User: The target is an HPr domain-containing protein.

Target sequence: MKTVQISLNSIDKVKSFVNAISQFEFDFDLISGRYVIDAKSIMGIFSLDLSKPIDLAIHAESEVDEIMEALKPYLV

Starting nanobody (VHH), numbered sequentially along the chain: QLQLVESGGGLVQAGGSLRLSCTASGSILDEGWFRQGPGKEREFVAYINLNGDITYYADSVKGRFTISRDNAKNTLYLQMNSLKSEDTAVYYCAAIYGPERPKDVWGKGTRVTVSS

All structures and binding changes here are computational predictions, not measurements.

What does E31W+I96E do in the first round?

Advisor: The starting nanobody has no reliable pose, so what its Glu31 and Ile96 touch is unknown. The mutant is predicted to bind worse than the start. Trp31 and Glu96 cannot be placed with confidence either, so contacts do not explain the loss. The start remains the running best.

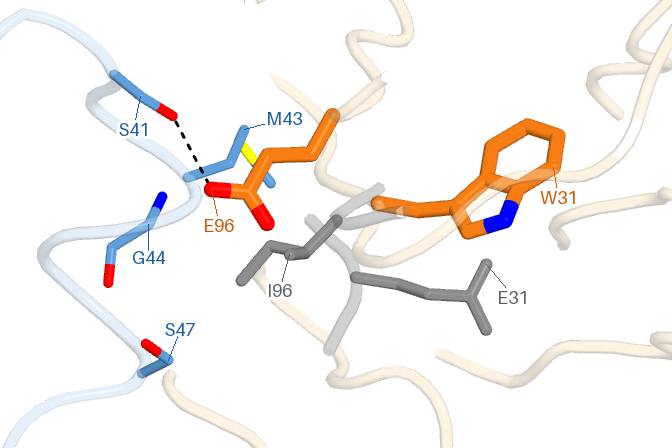
E31W+I96E is shown with target Ser41, Met43, Gly44 and Ser47, with old side chains in gray, new ones in orange and target residues in blue. Here and below, any dashes link polar atoms that lie close in one sampled model; a bond that most other predictions lack is treated as absent in the text.

User: What about Y47H+E100M?

Advisor: Binder Tyr47 and Glu100 likewise have no dependable contacts. This pair scores below the start and is dropped. It shrinks an aromatic ring and removes a negative charge, but the pose stays uncertain and neither mutation can be singled out.

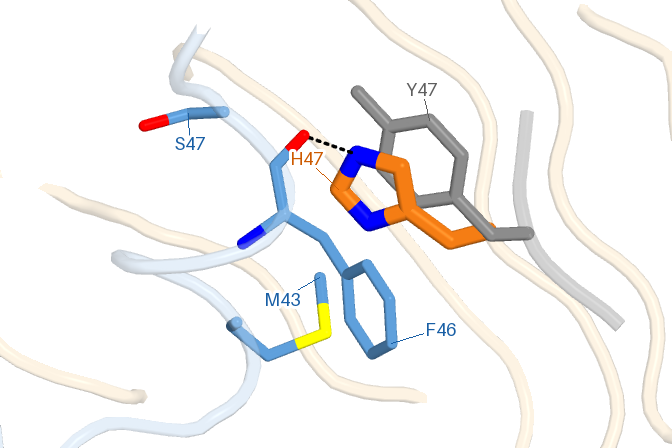
Y47H is shown with target Met43, Phe46 and Ser47.

User: How does D104Y fare on its own?

Advisor: The partners of binder Asp104 are unknown at this stage. With tyrosine there, the nanobody is a poorer predicted binder than the start. A small acid gives way to a bulky ring without producing a trustworthy pose, and the mutation is set aside.

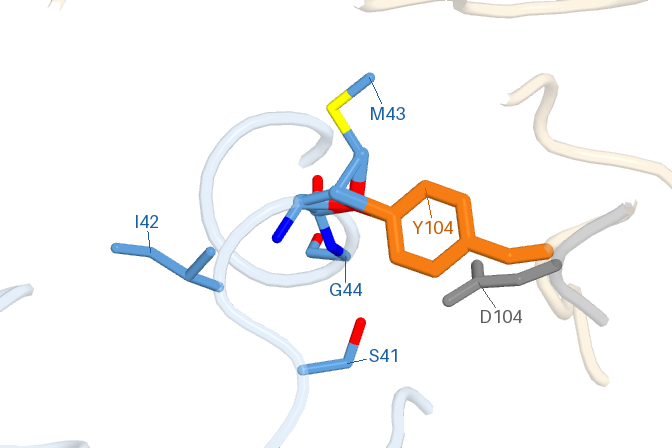
D104Y is shown with target Ser41, Ile42, Met43 and Gly44, with the old binder laid onto the new pose.

User: And D104V?

Advisor: Replacing the same unplaced aspartate with valine is predicted to weaken binding, so Asp104 stays. The pose is still unresolved. Two losses with side chains of different sizes suggest that the aspartate's charge or polarity is useful.

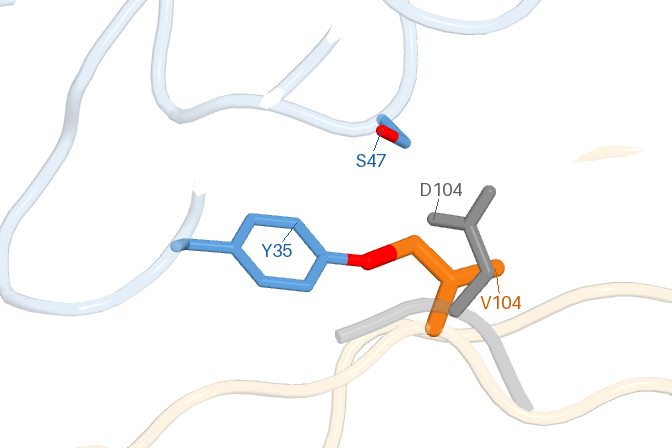
D104V is shown with target Tyr35 and Ser47, with the old binder overlaid on the new pose.

User: What happens with D30N+D104H?

Advisor: Neither binder aspartate has an established partner. The double mutant is expected to be a weaker binder than the start, which remains the running best. Both negative charges disappear, but there is no credible pose to show why that might matter.

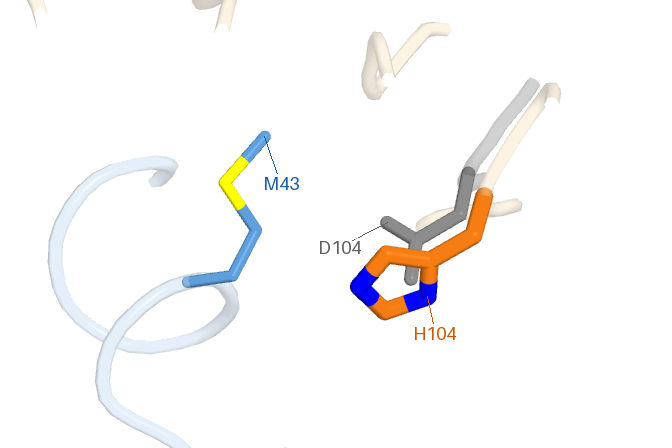
D104H is shown with target Met43, with the old binder superimposed on the new pose.

User: What does P102L do?

Advisor: Binder Pro102 has no contacts that can be trusted. The mutant is predicted to bind better and becomes the running best. A confident pose now emerges: Leu102 rests against target Tyr35 and Ile37, and its backbone hydrogen-bonds to that of target Val36. Proline restricts the chain and lacks an amide hydrogen, so leucine probably helps both by allowing backbone pairing with this target strand and by covering its hydrophobic side chains.

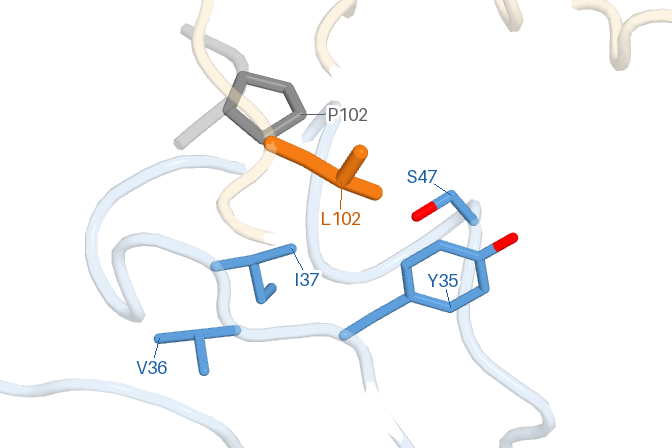
P102L is shown with target Tyr35, Val36, Ile37 and Ser47.

User: The next round is D30S+P99E+E100G. How does it compare?

Advisor: Binder Asp30 only grazes target Met43 and Ser47, binder Pro99 brushes target Tyr35, and binder Glu100 pairs its backbone with target Val36. The triple mutant scores above the running best and replaces it.

Ser30 hydrogen-bonds to target Ser47, the Glu99 backbone bonds to target Arg34, and Gly100 keeps the backbone pairing. Binder Ile96 also settles against target Gly44. The added bonds and closer fit plausibly explain the gain, though this round cannot divide the credit.

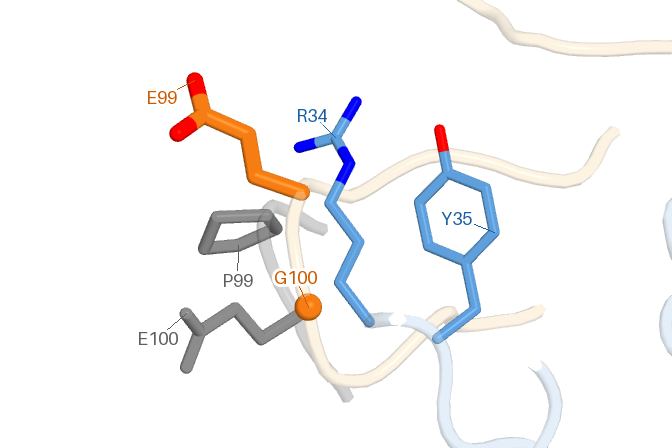
P99E+E100G is shown with target Arg34 and Tyr35.

User: What about L102I?

Advisor: Binder Leu102 lies against target Tyr35 and Ile37 and shares a backbone bond with target Val36. Isoleucine makes a poorer predicted binder, so leucine stays. Ile102 keeps those contacts, but the bond from binder Ser30 to target Ser47 is lost. Isoleucine branches right beside the backbone, which may shift how the nanobody sits.

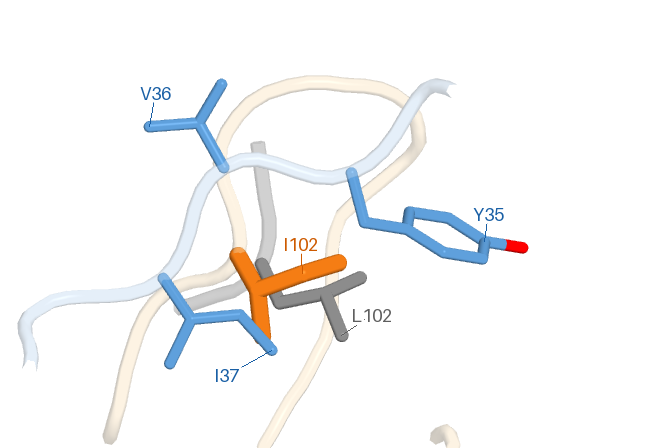
L102I is shown with target Tyr35, Val36 and Ile37.

User: And L102V?

Advisor: This replaces the same leucine along target Tyr35, Val36 and Ile37. The mutant is predicted to bind far worse and is discarded. Val102 has the same partners, and binder Ser30 again loses its bond to target Ser47. Valine branches like isoleucine but is smaller, so it may add poorer hydrophobic coverage to the same awkward shape.

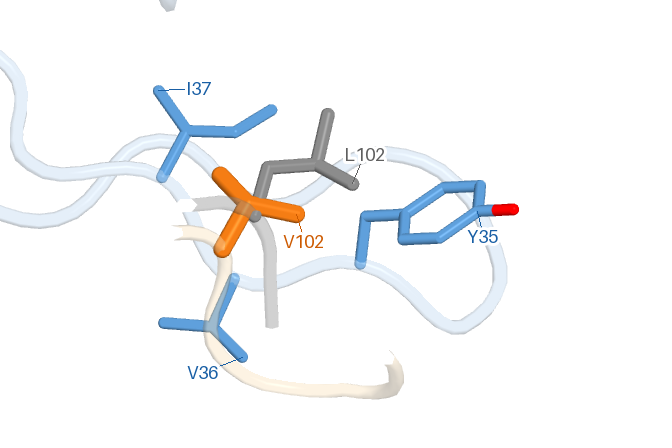
L102V is shown with target Tyr35, Val36 and Ile37.

User: What comes of E31M+G100E?

Advisor: Binder Glu31 makes only glancing contact with target Met43, while binder Gly100 pairs with the backbone of target Val36. The result is expected to be a stronger binder, and both mutations are carried forward.

Met31 and the restored Glu100 make the same contacts as before, so the contacts do not explain the gain. Methionine may suit the nonpolar surroundings better than an acid, or replacing glycine may steady the loop.

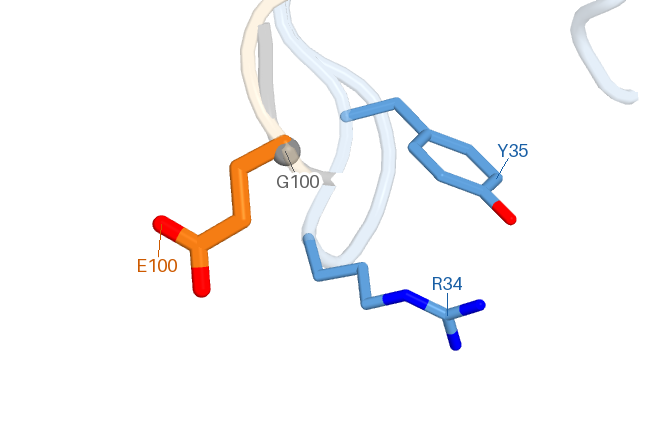
G100E is shown with target Arg34 and Tyr35.

User: How does Y47I+E100Y do?

Advisor: Binder Tyr47 sits against target Met43 and Phe46 and hydrogen-bonds to the latter's backbone. Binder Glu100 has its backbone bond to target Val36. The pair is predicted to weaken binding and is not kept.

Ile47 retains the packing but loses the hydrogen bond. Tyr100 keeps its backbone bond and leans on target Arg34, while binder Ser30 and Ile96 gain packing against target Ser47. Added contacts therefore need not help. Losing the ring at binder position 47 may be the cost, but either mutation could be responsible.

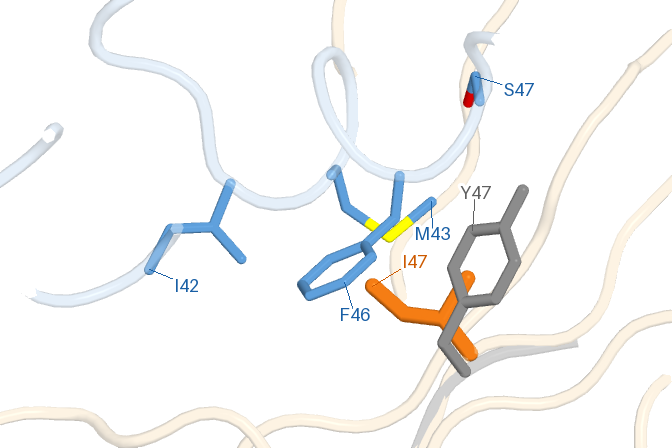
Y47I is shown with target Ile42, Met43, Phe46 and Ser47.

User: What does S30N change?

Advisor: Binder Ser30 hydrogen-bonds to target Ser47. Asparagine scores far below the running best, so serine stays. Asn30 still bonds to that partner, and binder Arg101 gains contact with target Val36, so the contacts leave the large drop unexplained. Perhaps the longer side chain makes its bond only with strain.

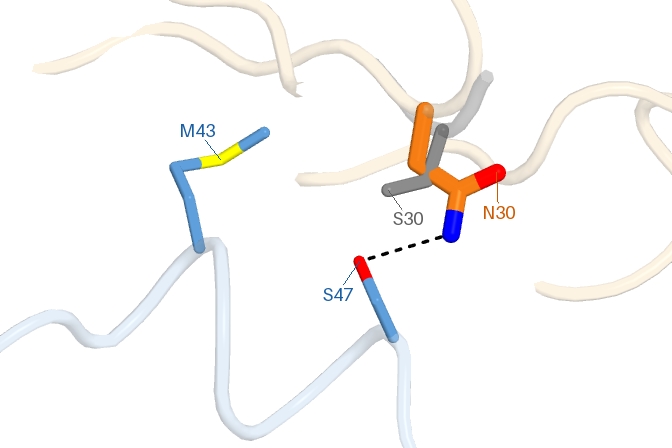
S30N is shown with target Met43 and Ser47.

User: What about Y47F+E99V?

Advisor: Binder Tyr47 has its packing against target Met43 and Phe46 and its bond to the Phe46 backbone. In the current running best, binder Glu99 only skims target Arg34 and Tyr35. Predicted binding is about the same, and the running best is unchanged.

Phe47 keeps the packing without the hydrogen bond, and Val99 is just as peripheral as the glutamate. This suggests that the ring matters more than its hydroxyl, although the two mutations could be offsetting each other.

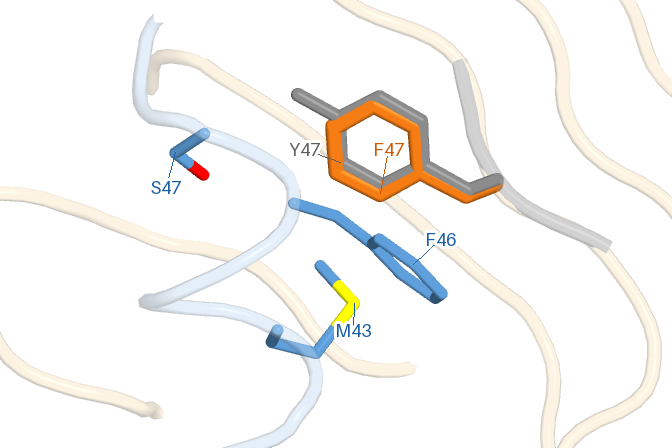
Y47F is shown with target Met43, Phe46 and Ser47.

User: And S30I+Y47N?

Advisor: Binder Ser30 bonds to target Ser47, and binder Tyr47 covers target Met43 and Phe46. This mutant is a far poorer predicted binder and is rejected. It can no longer be placed reliably on the target. Removing a small hydrogen-bonding group and an aromatic surface together probably undermines the hold on this helix, with each mutation's share unknown.

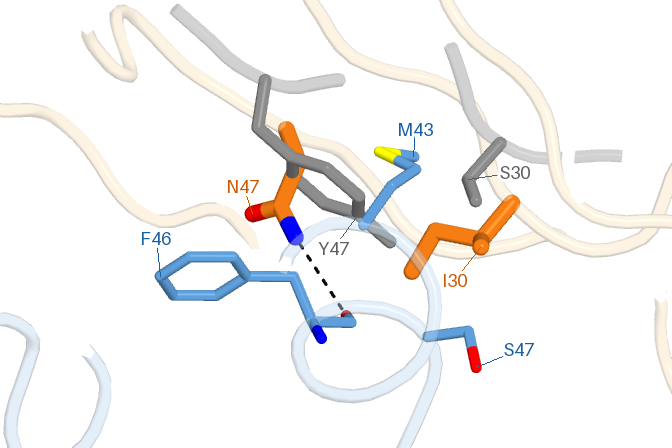
S30I+Y47N is shown with target Met43, Phe46 and Ser47.

User: What happens with N51S+K103Y?

Advisor: Neither Asn51 nor Lys103 of the binder touches the target consistently. The pair is predicted to strengthen binding and joins the running best. Ser51 and Tyr103 make no lasting target contact either, so any explanation is indirect. They might alter loop shape or overall charge, and neither can be credited alone.

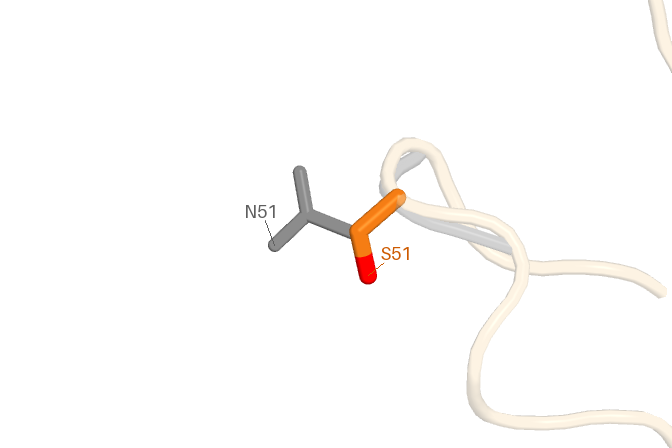
N51S is shown with no target residue close enough to be drawn.

User: How does S30D+E99P+L102P compare?

Advisor: In the running best, binder Ser30 bonds to target Ser47, the binder's Glu99 backbone bonds to target Arg34, and binder Leu102 lies along target Tyr35, Val36 and Ile37. With all three starting residues restored, the nanobody is expected to be a much weaker binder, so the reversions are dropped.

The pose becomes uncertain again. That fits the earlier effect of P102L, though the other two reversions may contribute.

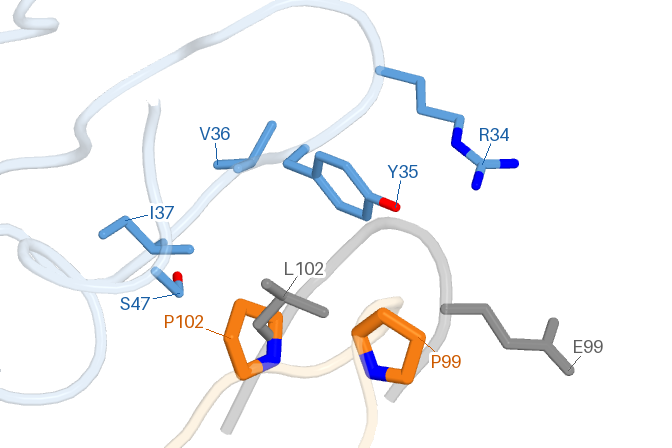
E99P+L102P is shown with target Arg34, Tyr35, Val36, Ile37 and Ser47.

User: What does D104S do?

Advisor: Binder Asp104 now has an identifiable partner, hydrogen-bonding to target Ser41. Serine is predicted to bind worse, and aspartate is retained. Ser104 still makes the bond, so a hydrogen bond alone seems insufficient. A charged carboxylate may be the better acceptor here, which would also fit the earlier losses with tyrosine, valine and the pair containing histidine.

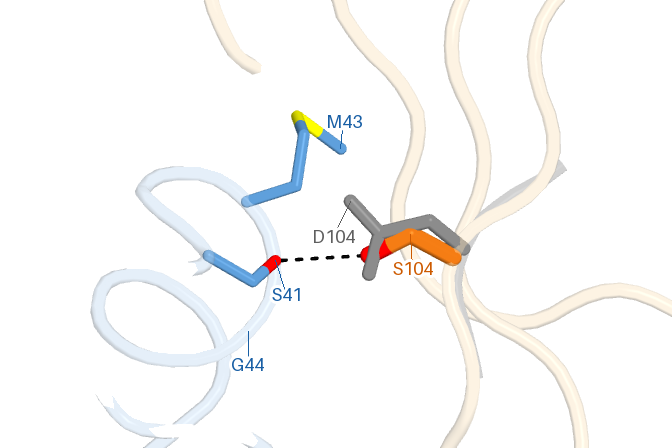
D104S is shown with target Ser41, Met43 and Gly44.

User: What about E99P alone?

Advisor: Binder Glu99 hydrogen-bonds through its backbone to target Arg34. The mutant scores below the running best, so Glu99 stays. Pro99 loses that bond and only brushes target Arg34 and Tyr35. Its ring probably restricts the backbone unfavorably. Lost charge is a less convincing explanation, since valine here appears tolerated alongside Y47F.

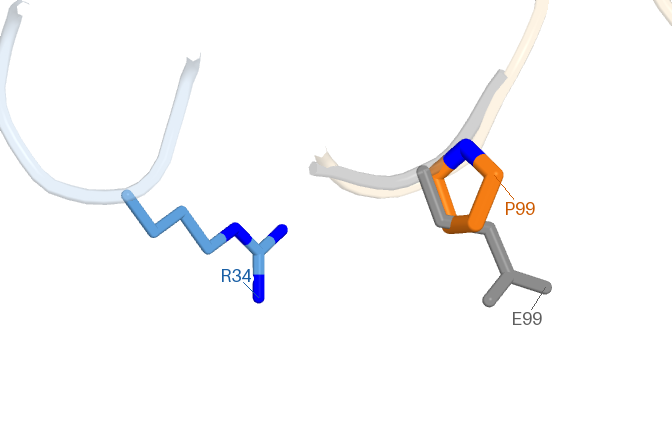
E99P is shown with target Arg34.

User: And M31E?

Advisor: Binder Met31 lightly touches target Met43. The reversion is predicted to weaken binding, so methionine is kept. Glu31 makes the same faint contact, which leaves the cause open, though a charge near a hydrophobic patch may be costly. This round isolates position 31 and supports a role for E31M in the earlier paired gain.

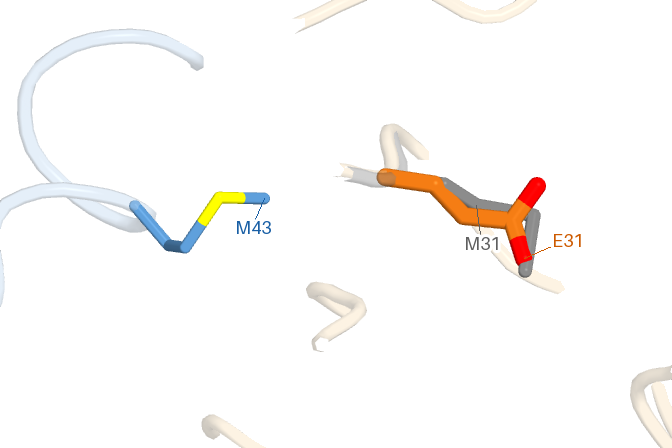
M31E is shown with target Met43.

User: Which design is best overall?

Advisor: The best carries D30S+E31M+N51S+P99E+P102L+K103Y. It is predicted to bind far better than the start and has a confidently modelled interface.

Final sequence: QLQLVESGGGLVQAGGSLRLSCTASGSILSMGWFRQGPGKEREFVAYINLSGDITYYADSVKGRFTISRDNAKNTLYLQMNSLKSEDTAVYYCAAIYGEERLYDVWGKGTRVTVSS

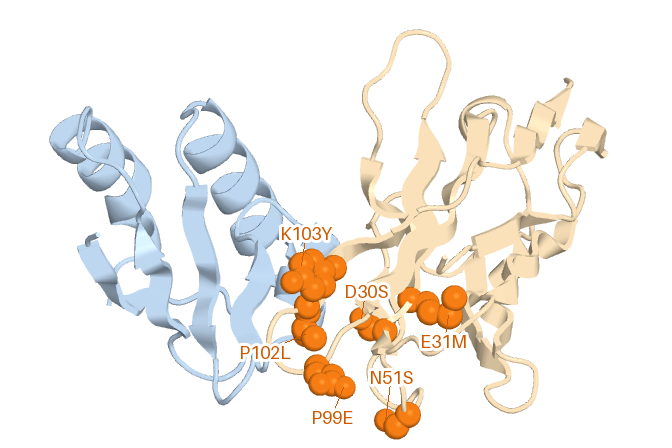
The whole final complex is shown with the target in pale blue, the binder in pale orange and side chains that differ from the start as orange spheres.

User: What does this target want from a binder?

Advisor: The predictions favor a loop that pairs with the target strand at Val36 through the backbones of binder positions 100 and 102. Leucine is preferred at 102, where it covers target Tyr35 and Ile37. Nearby, the binder's Glu99 backbone bonds to target Arg34, and binder Arg101, which no round varies, forms a salt bridge with target Asp29.

They also favor hydrophobic cover for the target's helical surface. Binder position 47 appears to want an aromatic ring against target Met43 and Phe46, and methionine is preferred over glutamate at binder position 31. The binder's Phe34, Phe44, Tyr56, Ala94 and Ile96 complete the cover over target Ile11, Ile42, Met43, Gly44 and Phe46, though none is tested alone.

The favored polar contacts are short: binder Ser30 to target Ser47, and binder Asp104 to target Ser41. Binder Ser51 and Tyr103 are favored as a pair for unclear reasons. Binder Asp59 lies near target Asp12, a possible repulsion that remains untested.

On the binder, the predictions argue against proline at 99 or 102, isoleucine or especially valine at 102, larger side chains at 30, replacing Asp104, and probably giving up the ring at 47.